# Designing a minibinder against a Sphingomonadales copper-binding protein

A phenylalanine projecting from a loop marks this site on the target, a copper-binding protein from Sphingomonadales. The binder was a 67-residue miniprotein. All structures and outcomes here were computed, not measured.

Target: MRSLSLAVCGLLLAGPGFAQSPNWLNARTIEIDMKNFAFVPATITLQRGVPYRLRFVNTAGGGHNFVAKAFFQQASIAPASRSTINKGEVDLGGGESGDVRLVVNRIGTYDVHCSHFMHSIFGMKGKIVVR

Starting binder: MKRRKKTKREKIEALLEMFPEMLKRFPARFRRALKSGDPTKMRVAITLFRLFFYQFLKELLEILEER

Structure prediction before any mutation:
């Protein structure tokens, strides 16, 4: 009986299920600490096509953001993570955290920074390298 | 997670937390400018510190004036 339901999904290589969603449950976790005038680590290396969980944690008392417009624009963002990103930014108040589950689609180097007044000039910037 | 409203005291402490981190960075920035021998780079380093300090004091005053 489920063979006909699987006939909708029974074309596993050519059916709708073939291109459905990444394995978000087994995503690799990378923790990104947002500190006053620093991202730690400052350089993040990702593999194209691999599901990641980027865990942003603001350990400072004041607000910070992670501005990565080009990076997020090229990535496939898990639906549950879309509300964590606003206009290509992850914005966290002091002590807050946020998760973004994504697959990166495009090889390259992407600049990231905090857009709070003078934070990037004094060190709150970094790179995401996608290989 | 929903953002909790911060008290005036918490806002002040966050700002005071940031100031020493900035002070750690200014001498190194100025020394790099000094090593370059370029008066424009030295002027830029001083200007960045002045702008940061102005903004810091302005924000501190704004918090004190909140109801």
């Amino acid at each position: 009986m489920r063979s006909l339901s699987l006939a909708v999904c029974g074309l596993l290589l050519a059916g709708p299920g073939f291109a459905q969603s990444p394995n978000w449950l087994n995503a690799r976790t990378i923790e990104i600490d947002m500190k006053n005038f620093a991202f730690v680590p400052a350089t993040i290396t990702l593999q194209r096509g691999v599901p990641y969980r980027l865990r942003f944690v603001n350990t400072a008392g004041g607000g910070h953001n992670f501005v990565a417009k080009a990076f997020f624009q090229q990535a496939s963002i898990a639906p549950a993570s879309r509300s964590t990103i606003n206009k290509g930014e992850v914005d966290l108040g002091g002590g807050e955290s946020g998760d973004v589950r994504l697959v990166v689609n495009r090889i390259g180097t992407y600049d990231v920074h905090c857009s709070h007044f003078m934070h990037s000039i004094f060190g709150m910037k970094g790179k995401i390298v996608v290989r | 997670m929903k953002r909790r409203k911060k008290t005036k005291r918490e806002k002040i402490e966050a700002l005071l937390e940031m100031f020493p981190e900035m002070l750690k960075r200014f001498p190194a920035r100025f020394r790099r400018a000094l090593k370059s021998g370029d008066p424009t780079k030295m002027r830029v380093a001083i200007t960045l510190f002045r702008l940061f300090f102005y903004q810091f004091l302005k924000e501190l005053l704004e918090i004190l004036e909140e109801r």

That phenylalanine, target Phe37, faced both binder helices, as did the target loop from Phe117 to Phe122. The binder's N-terminal loop reached target Asp91 and Glu96. Each mutant was built on and compared with the baseline, the best design so far. Substitutions always refer to the binder.

## 1. Met22→Phe + Gln55→His

Basically, Met22→Phe + Gln55→His pushed predicted binding upward. Position 22, in helix 1, still packed against target Phe37 and Phe122, and position 55, in helix 2, against Phe117. Rings may suit these aromatic partners better than flexible chains, though neither substitution was tested alone. This became the baseline.

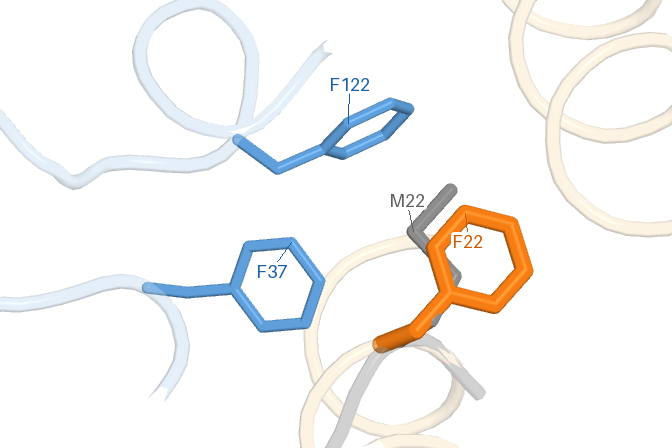
Met22→Phe beside target Phe37 and Phe122, with the old side chain gray, the new one orange and target residues blue. Throughout, dashed lines are the polar contacts of just the one model drawn; some don't hold up in repeat predictions, and the text doesn't count them.

## 2. Arg3→His + Phe19→Tyr + Leu48→Phe

With Arg3→His + Phe19→Tyr + Leu48→Phe, binding was expected to decrease. Arg3 had hydrogen-bonded to target Asp91's backbone and formed a salt bridge with Glu96; here His3 only grazed Glu96. Binder Arg25 also lost its hydrogen bond to Phe37's backbone. Position 19 stayed off the interface and Phe48 kept leucine's partners, so the lost polar contacts were the likelier cause.

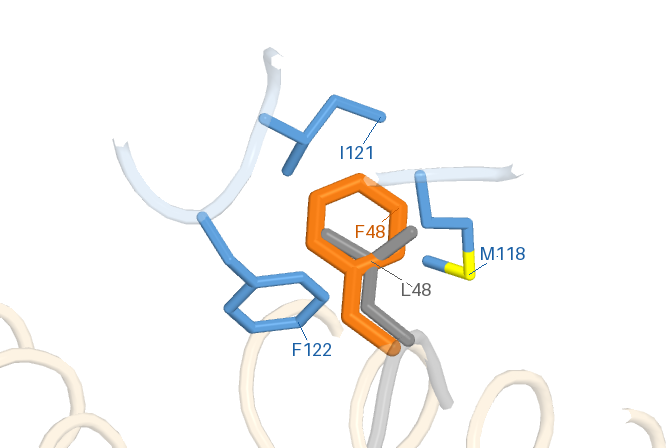
Leu48→Phe beside target Met118, Ile121 and Phe122.

## 3. Arg3→His + Leu48→Phe + Glu59→Gln

The prediction for Arg3→His + Leu48→Phe + Glu59→Gln was strongly unfavorable. No reliable pose emerged. Glu59, in helix 2, had made no lasting target contact, so the contacts could not explain why this mutant fared so poorly.

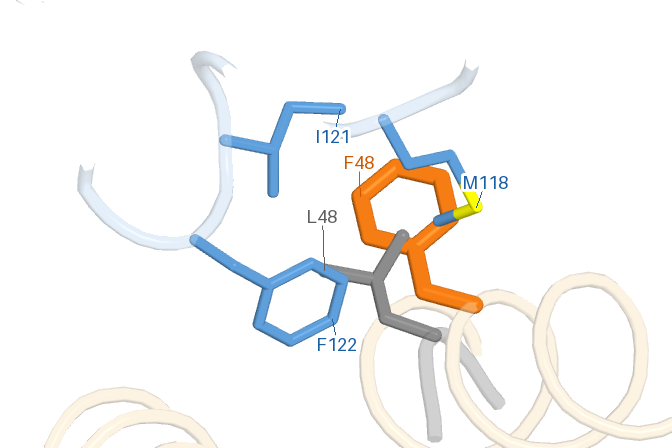
Leu48→Phe with target Met118, Ile121 and Phe122.

## 4. Lys2→Tyr + Phe22→Tyr

The Lys2→Tyr + Phe22→Tyr complex was predicted to hold less tightly than the baseline. Position 2 went from no stable contact to brushing target Glu96, while Tyr22 kept Phe37 and Phe122. A hydroxyl may be costly between those nonpolar rings, but its effect was not isolated.

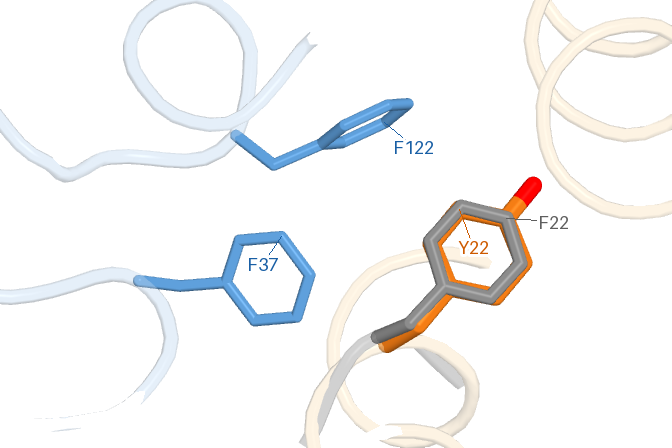
Phe22→Tyr beside target Phe37 and Phe122.

## 5. Arg3→His + Glu21→Gly

Arg3→His + Glu21→Gly pushed predicted binding sharply downward. His3 again hardly reached target Glu96. Glu21 had packed against target Asn36 and Phe37, whereas glycine only skimmed Phe37 and may have loosened helix 1. Binder Arg25 lost its bond to Phe37's backbone, and Leu48 its contact with Phe122.

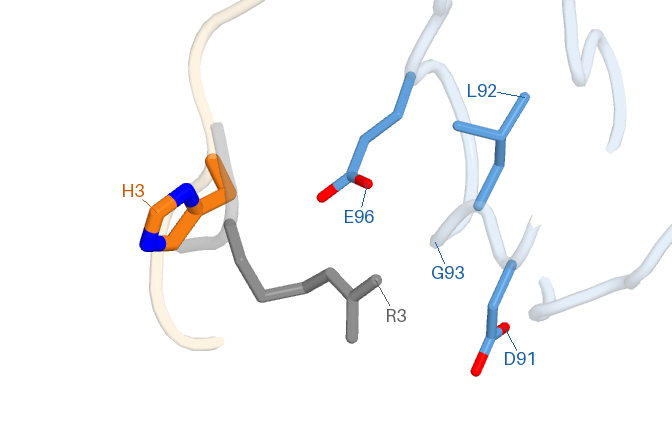
Arg3→His near target Asp91, Leu92, Gly93 and Glu96.

## 6. Arg3→Glu + Arg4→Lys + Phe22→Tyr

With Arg3→Glu + Arg4→Lys + Phe22→Tyr, binding was expected to fall steeply. Glu3 gave up arginine's bonds and put a negative charge near target Asp91 and Glu96, probably inviting repulsion. Position 4 stayed clear of the target, and Tyr22 kept its partners. A new contact between binder Phe52 and target Phe122 did not compensate.

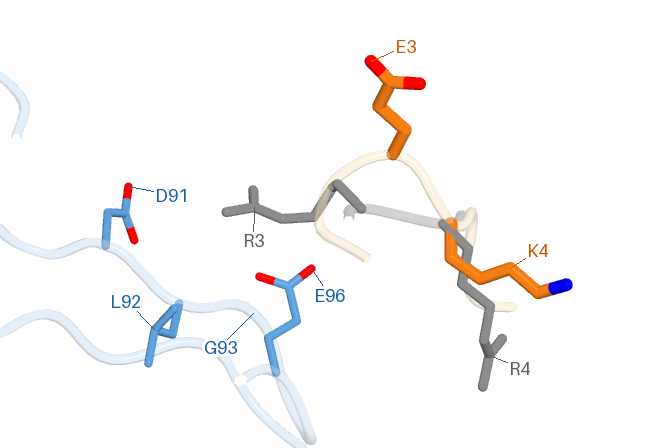
Arg3→Glu + Arg4→Lys near target Asp91, Leu92, Gly93 and Glu96.

## 7. Arg3→Met + Lys6→Glu + Phe22→Tyr

Arg3→Met + Lys6→Glu + Phe22→Tyr was computed to be highly unfavorable. Methionine could not reproduce arginine's polar bonds and scarcely met target Glu96. Lys6 had brushed target Gly61 and Gly94; Glu6 brushed only Gly61. Tyr22 packed as before. Stripping positive charge from a loop facing acidic residues plausibly contributed.

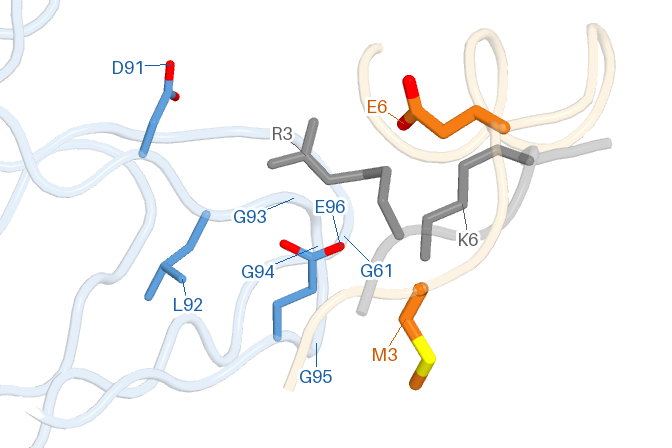
Arg3→Met + Lys6→Glu near target Gly61, Asp91 and Glu96.

## 8. Met1→Gln + Ala14→Met + Glu21→Leu

The Met1→Gln + Ala14→Met + Glu21→Leu complex was predicted to be much weaker, and its pose was uncertain. Met1 had no stable contact in the baseline. Ala14 had rested against target Gly61, where methionine may not fit, while Leu21 removed a polar group beside Asn36.

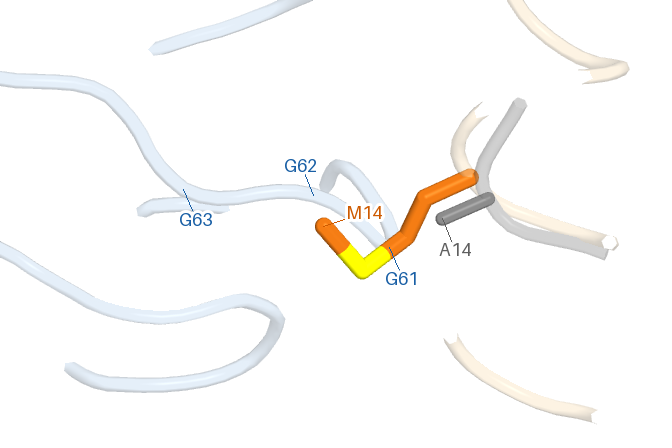
Ala14→Met laid onto the earlier design's pose, beside target Gly61, Gly62 and Gly63.

## 9. Lys6→Gln + Met18→Glu + Ala45→Leu

Lys6→Gln + Met18→Glu + Ala45→Leu moved predicted binding upward. Gln6 turned a glancing contact into a hydrogen bond with target Gly61's backbone. Glu18 kept methionine's packing on Asn36 and Phe37 and now hydrogen-bonded to His119. Position 45 still made no lasting contact.

Elsewhere, binder Arg3 traded packing on Glu96 for a salt bridge with Asp91, Met1 reached Leu92, and Phe52 reached Phe117. The added polar bonds probably helped, and this became the baseline.

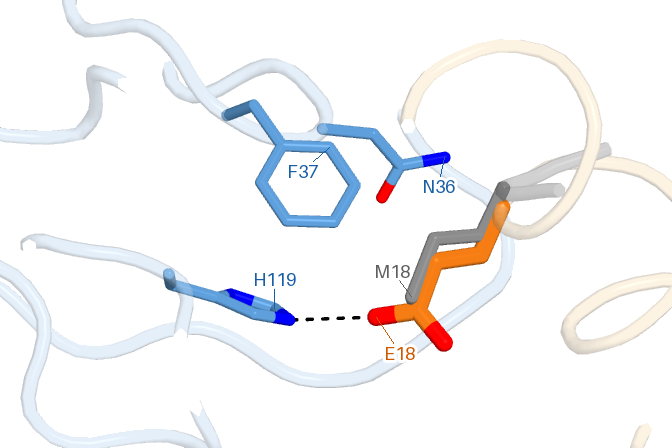
Met18→Glu beside target Asn36, Phe37 and His119.

## 10. Arg3→Gln + Glu18→Gln + Arg29→Lys

With Arg3→Gln + Glu18→Gln + Arg29→Lys, binding was expected to drop greatly. Gln18 kept the bond to target His119, and Lys29 the bond to Ile121's backbone. Gln3, however, lost both salt bridges and all stable contact, making it the likeliest cause. Binder Phe52 also left target Phe117.

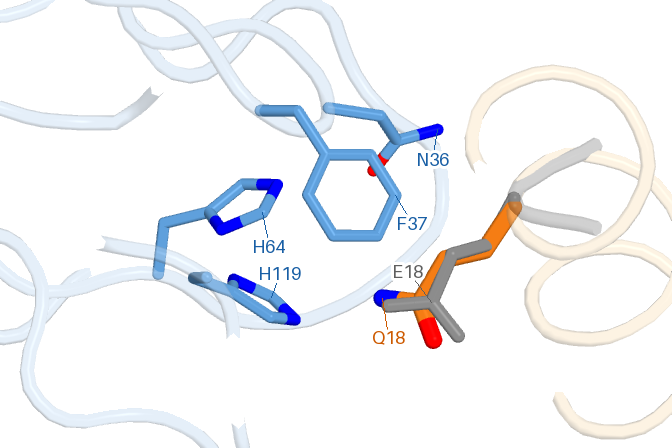
Glu18→Gln with target Asn36, Phe37, His64 and His119.

## 11. Met1→Val + Phe22→Met

The prediction for Met1→Val + Phe22→Met was very unfavorable. Position 1 shifted from target Leu92 to Ser97. Met22 added Met118 and His119 to its partners, but helix 1 lost contacts: Ala14 with target Gly61, and Glu17 and Glu18 with Asn36. The ring at position 22 may have helped seat that helix.

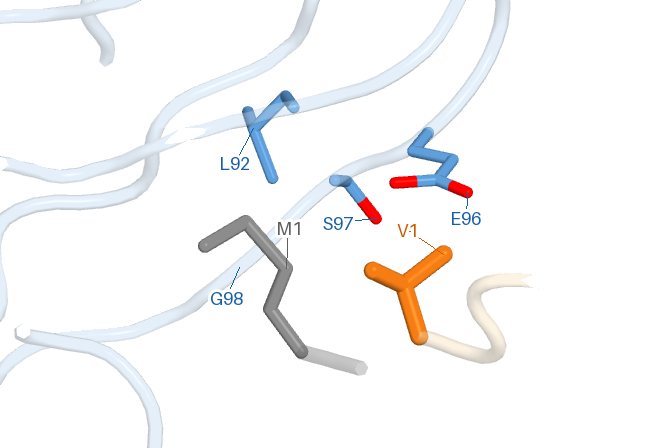
Met1→Val, with the old binder laid onto the new pose, near target Leu92, Glu96 and Ser97.

## 12. Glu21→Ile + Phe52→Leu + His55→Phe

The Glu21→Ile + Phe52→Leu + His55→Phe complex was modelled as far weaker, with no trustworthy pose. Phe52 had spanned target Phe37, Phe117 and Met118, which the smaller leucine might not manage. Polar groups beside Asn36 and Phe117 vanished too, so the cause remained unresolved.

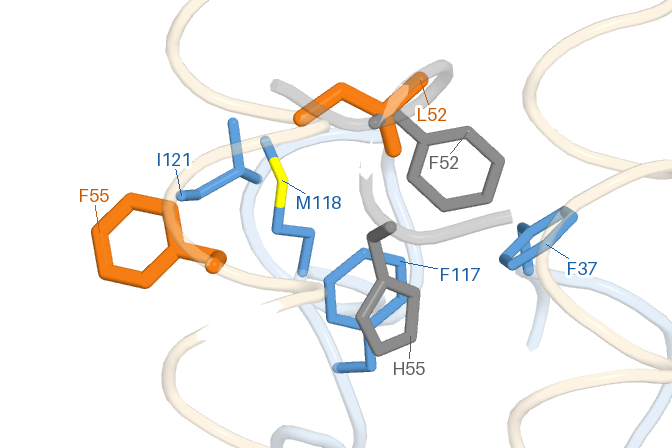
Phe52→Leu + His55→Phe with target Phe37, Phe117, Met118 and Ile121.

## 13. Glu18→Lys + Phe22→Ile + Arg29→Tyr

Glu18→Lys + Phe22→Ile + Arg29→Tyr sent predicted binding far downward, leaving the binder without a dependable placement. The substitutions reversed the charge beside target His119, removed the ring against Phe37, and replaced the arginine bonded to Ile121's backbone. Any could have mattered.

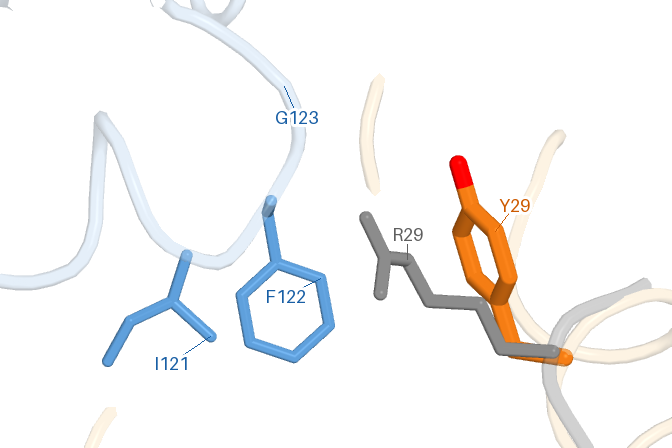
Arg29→Tyr laid onto the earlier design's pose, near target Ile121, Phe122 and Gly123.

## 14. Met1→Val + Arg3→His + Pro27→Arg

With Met1→Val + Arg3→His + Pro27→Arg, binding was expected to increase. Val1 kept the contact with target Leu92. His3 gave up the salt bridges but now packed against Asp91, Leu92 and Glu96, hydrogen-bonding to Glu96. Position 27 stayed off the interface, though removing proline may have steadied helix 1. Binder Phe52 lost its contact with Phe117.

His3 and Val1 had both appeared in poorer mutants, so their value apparently depended on the surrounding sequence. This became the baseline.

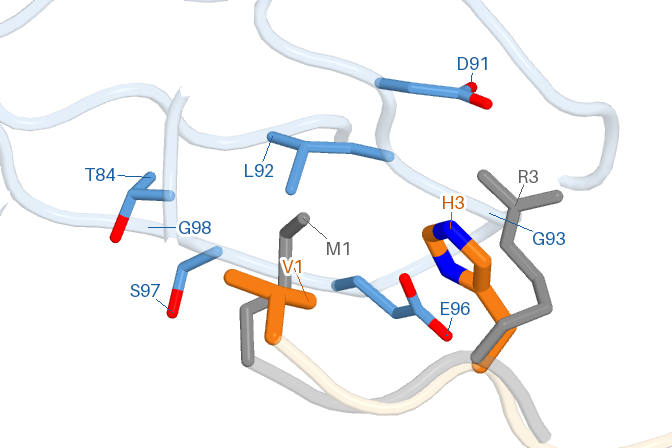
Arg3→His + Met1→Val beside target Asp91, Leu92, Glu96 and Ser97.

## 15. Ala14→Val + Phe22→Lys + Arg29→Tyr

Ala14→Val + Phe22→Lys + Arg29→Tyr was computed to be severely unfavorable, and no clear pose formed. Lysine would put a charge between target Phe37 and Phe122, valine might crowd Gly61, and tyrosine might not reproduce arginine's bond to Ile121.

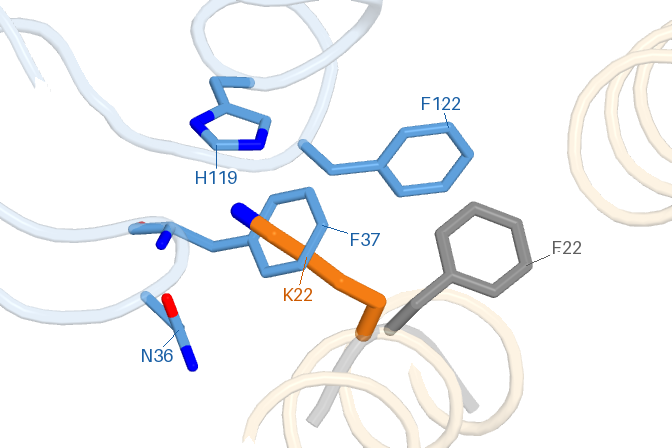
Phe22→Lys laid onto the earlier design's pose, near target Asn36, Phe37, His119 and Phe122.

## 16. Glu10→Gln + Leu48→Phe

The Glu10→Gln + Leu48→Phe complex was predicted to hold about as tightly as the baseline, which was retained. Position 10 had no stable contact either way. Phe48 added target Ile121 to Met118 and Phe122 without evident benefit, suggesting it had not by itself caused the declines in mutants 2 and 3.

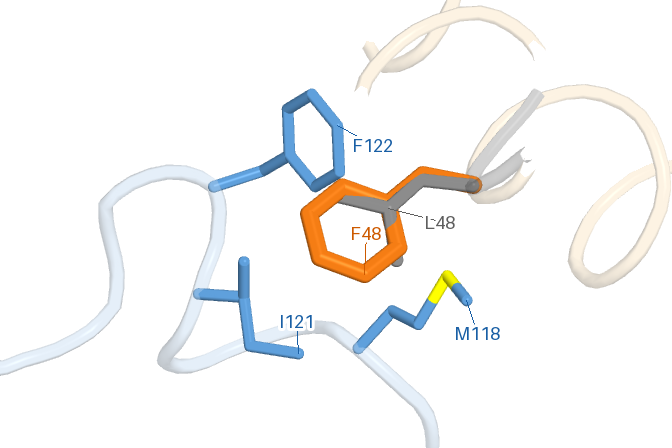
Leu48→Phe against target Met118, Ile121 and Phe122.

## What the target wanted

The best design was mutant 14, which also carried the substitutions of mutants 1 and 9. Its predicted binding far exceeded the starting binder's, and its interface was modelled confidently.

Final binder: VKHRKQTKREKIEALLEEFPEFLKRFRARFRRALKSGDPTKMRVLITLFRLFFYHFLKELLEILEER

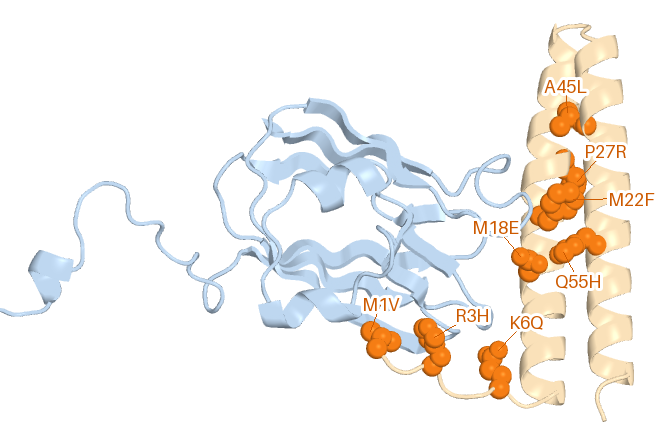
The whole final complex, with the target pale blue, the binder pale orange and side chains differing from the start as orange spheres.

The predictions favored a nonpolar core: binder Phe22 against target Phe37 and Phe122, Phe52 against Phe37 and Met118, and leucines 45, 48 and 51 covering Met118 and Phe122, with His55 beside Phe117.

Around it they favored hydrogen bonds, from binder Gln6 and Glu17 to target Gly61's backbone, Glu17 to Asn36, Glu18 to His119, and Arg25 and Arg29 to the backbone at Phe37, Ile121 and Phe122. Position 3 needed to engage target Asp91 and Glu96, as arginine did and histidine did in the right setting.

The predictions disfavored mutants that replaced Phe22 or Glu21, enlarged Ala14, or put glutamate, methionine or glutamine at position 3. Because substitutions always came in groups, each of these preferences remained an inference.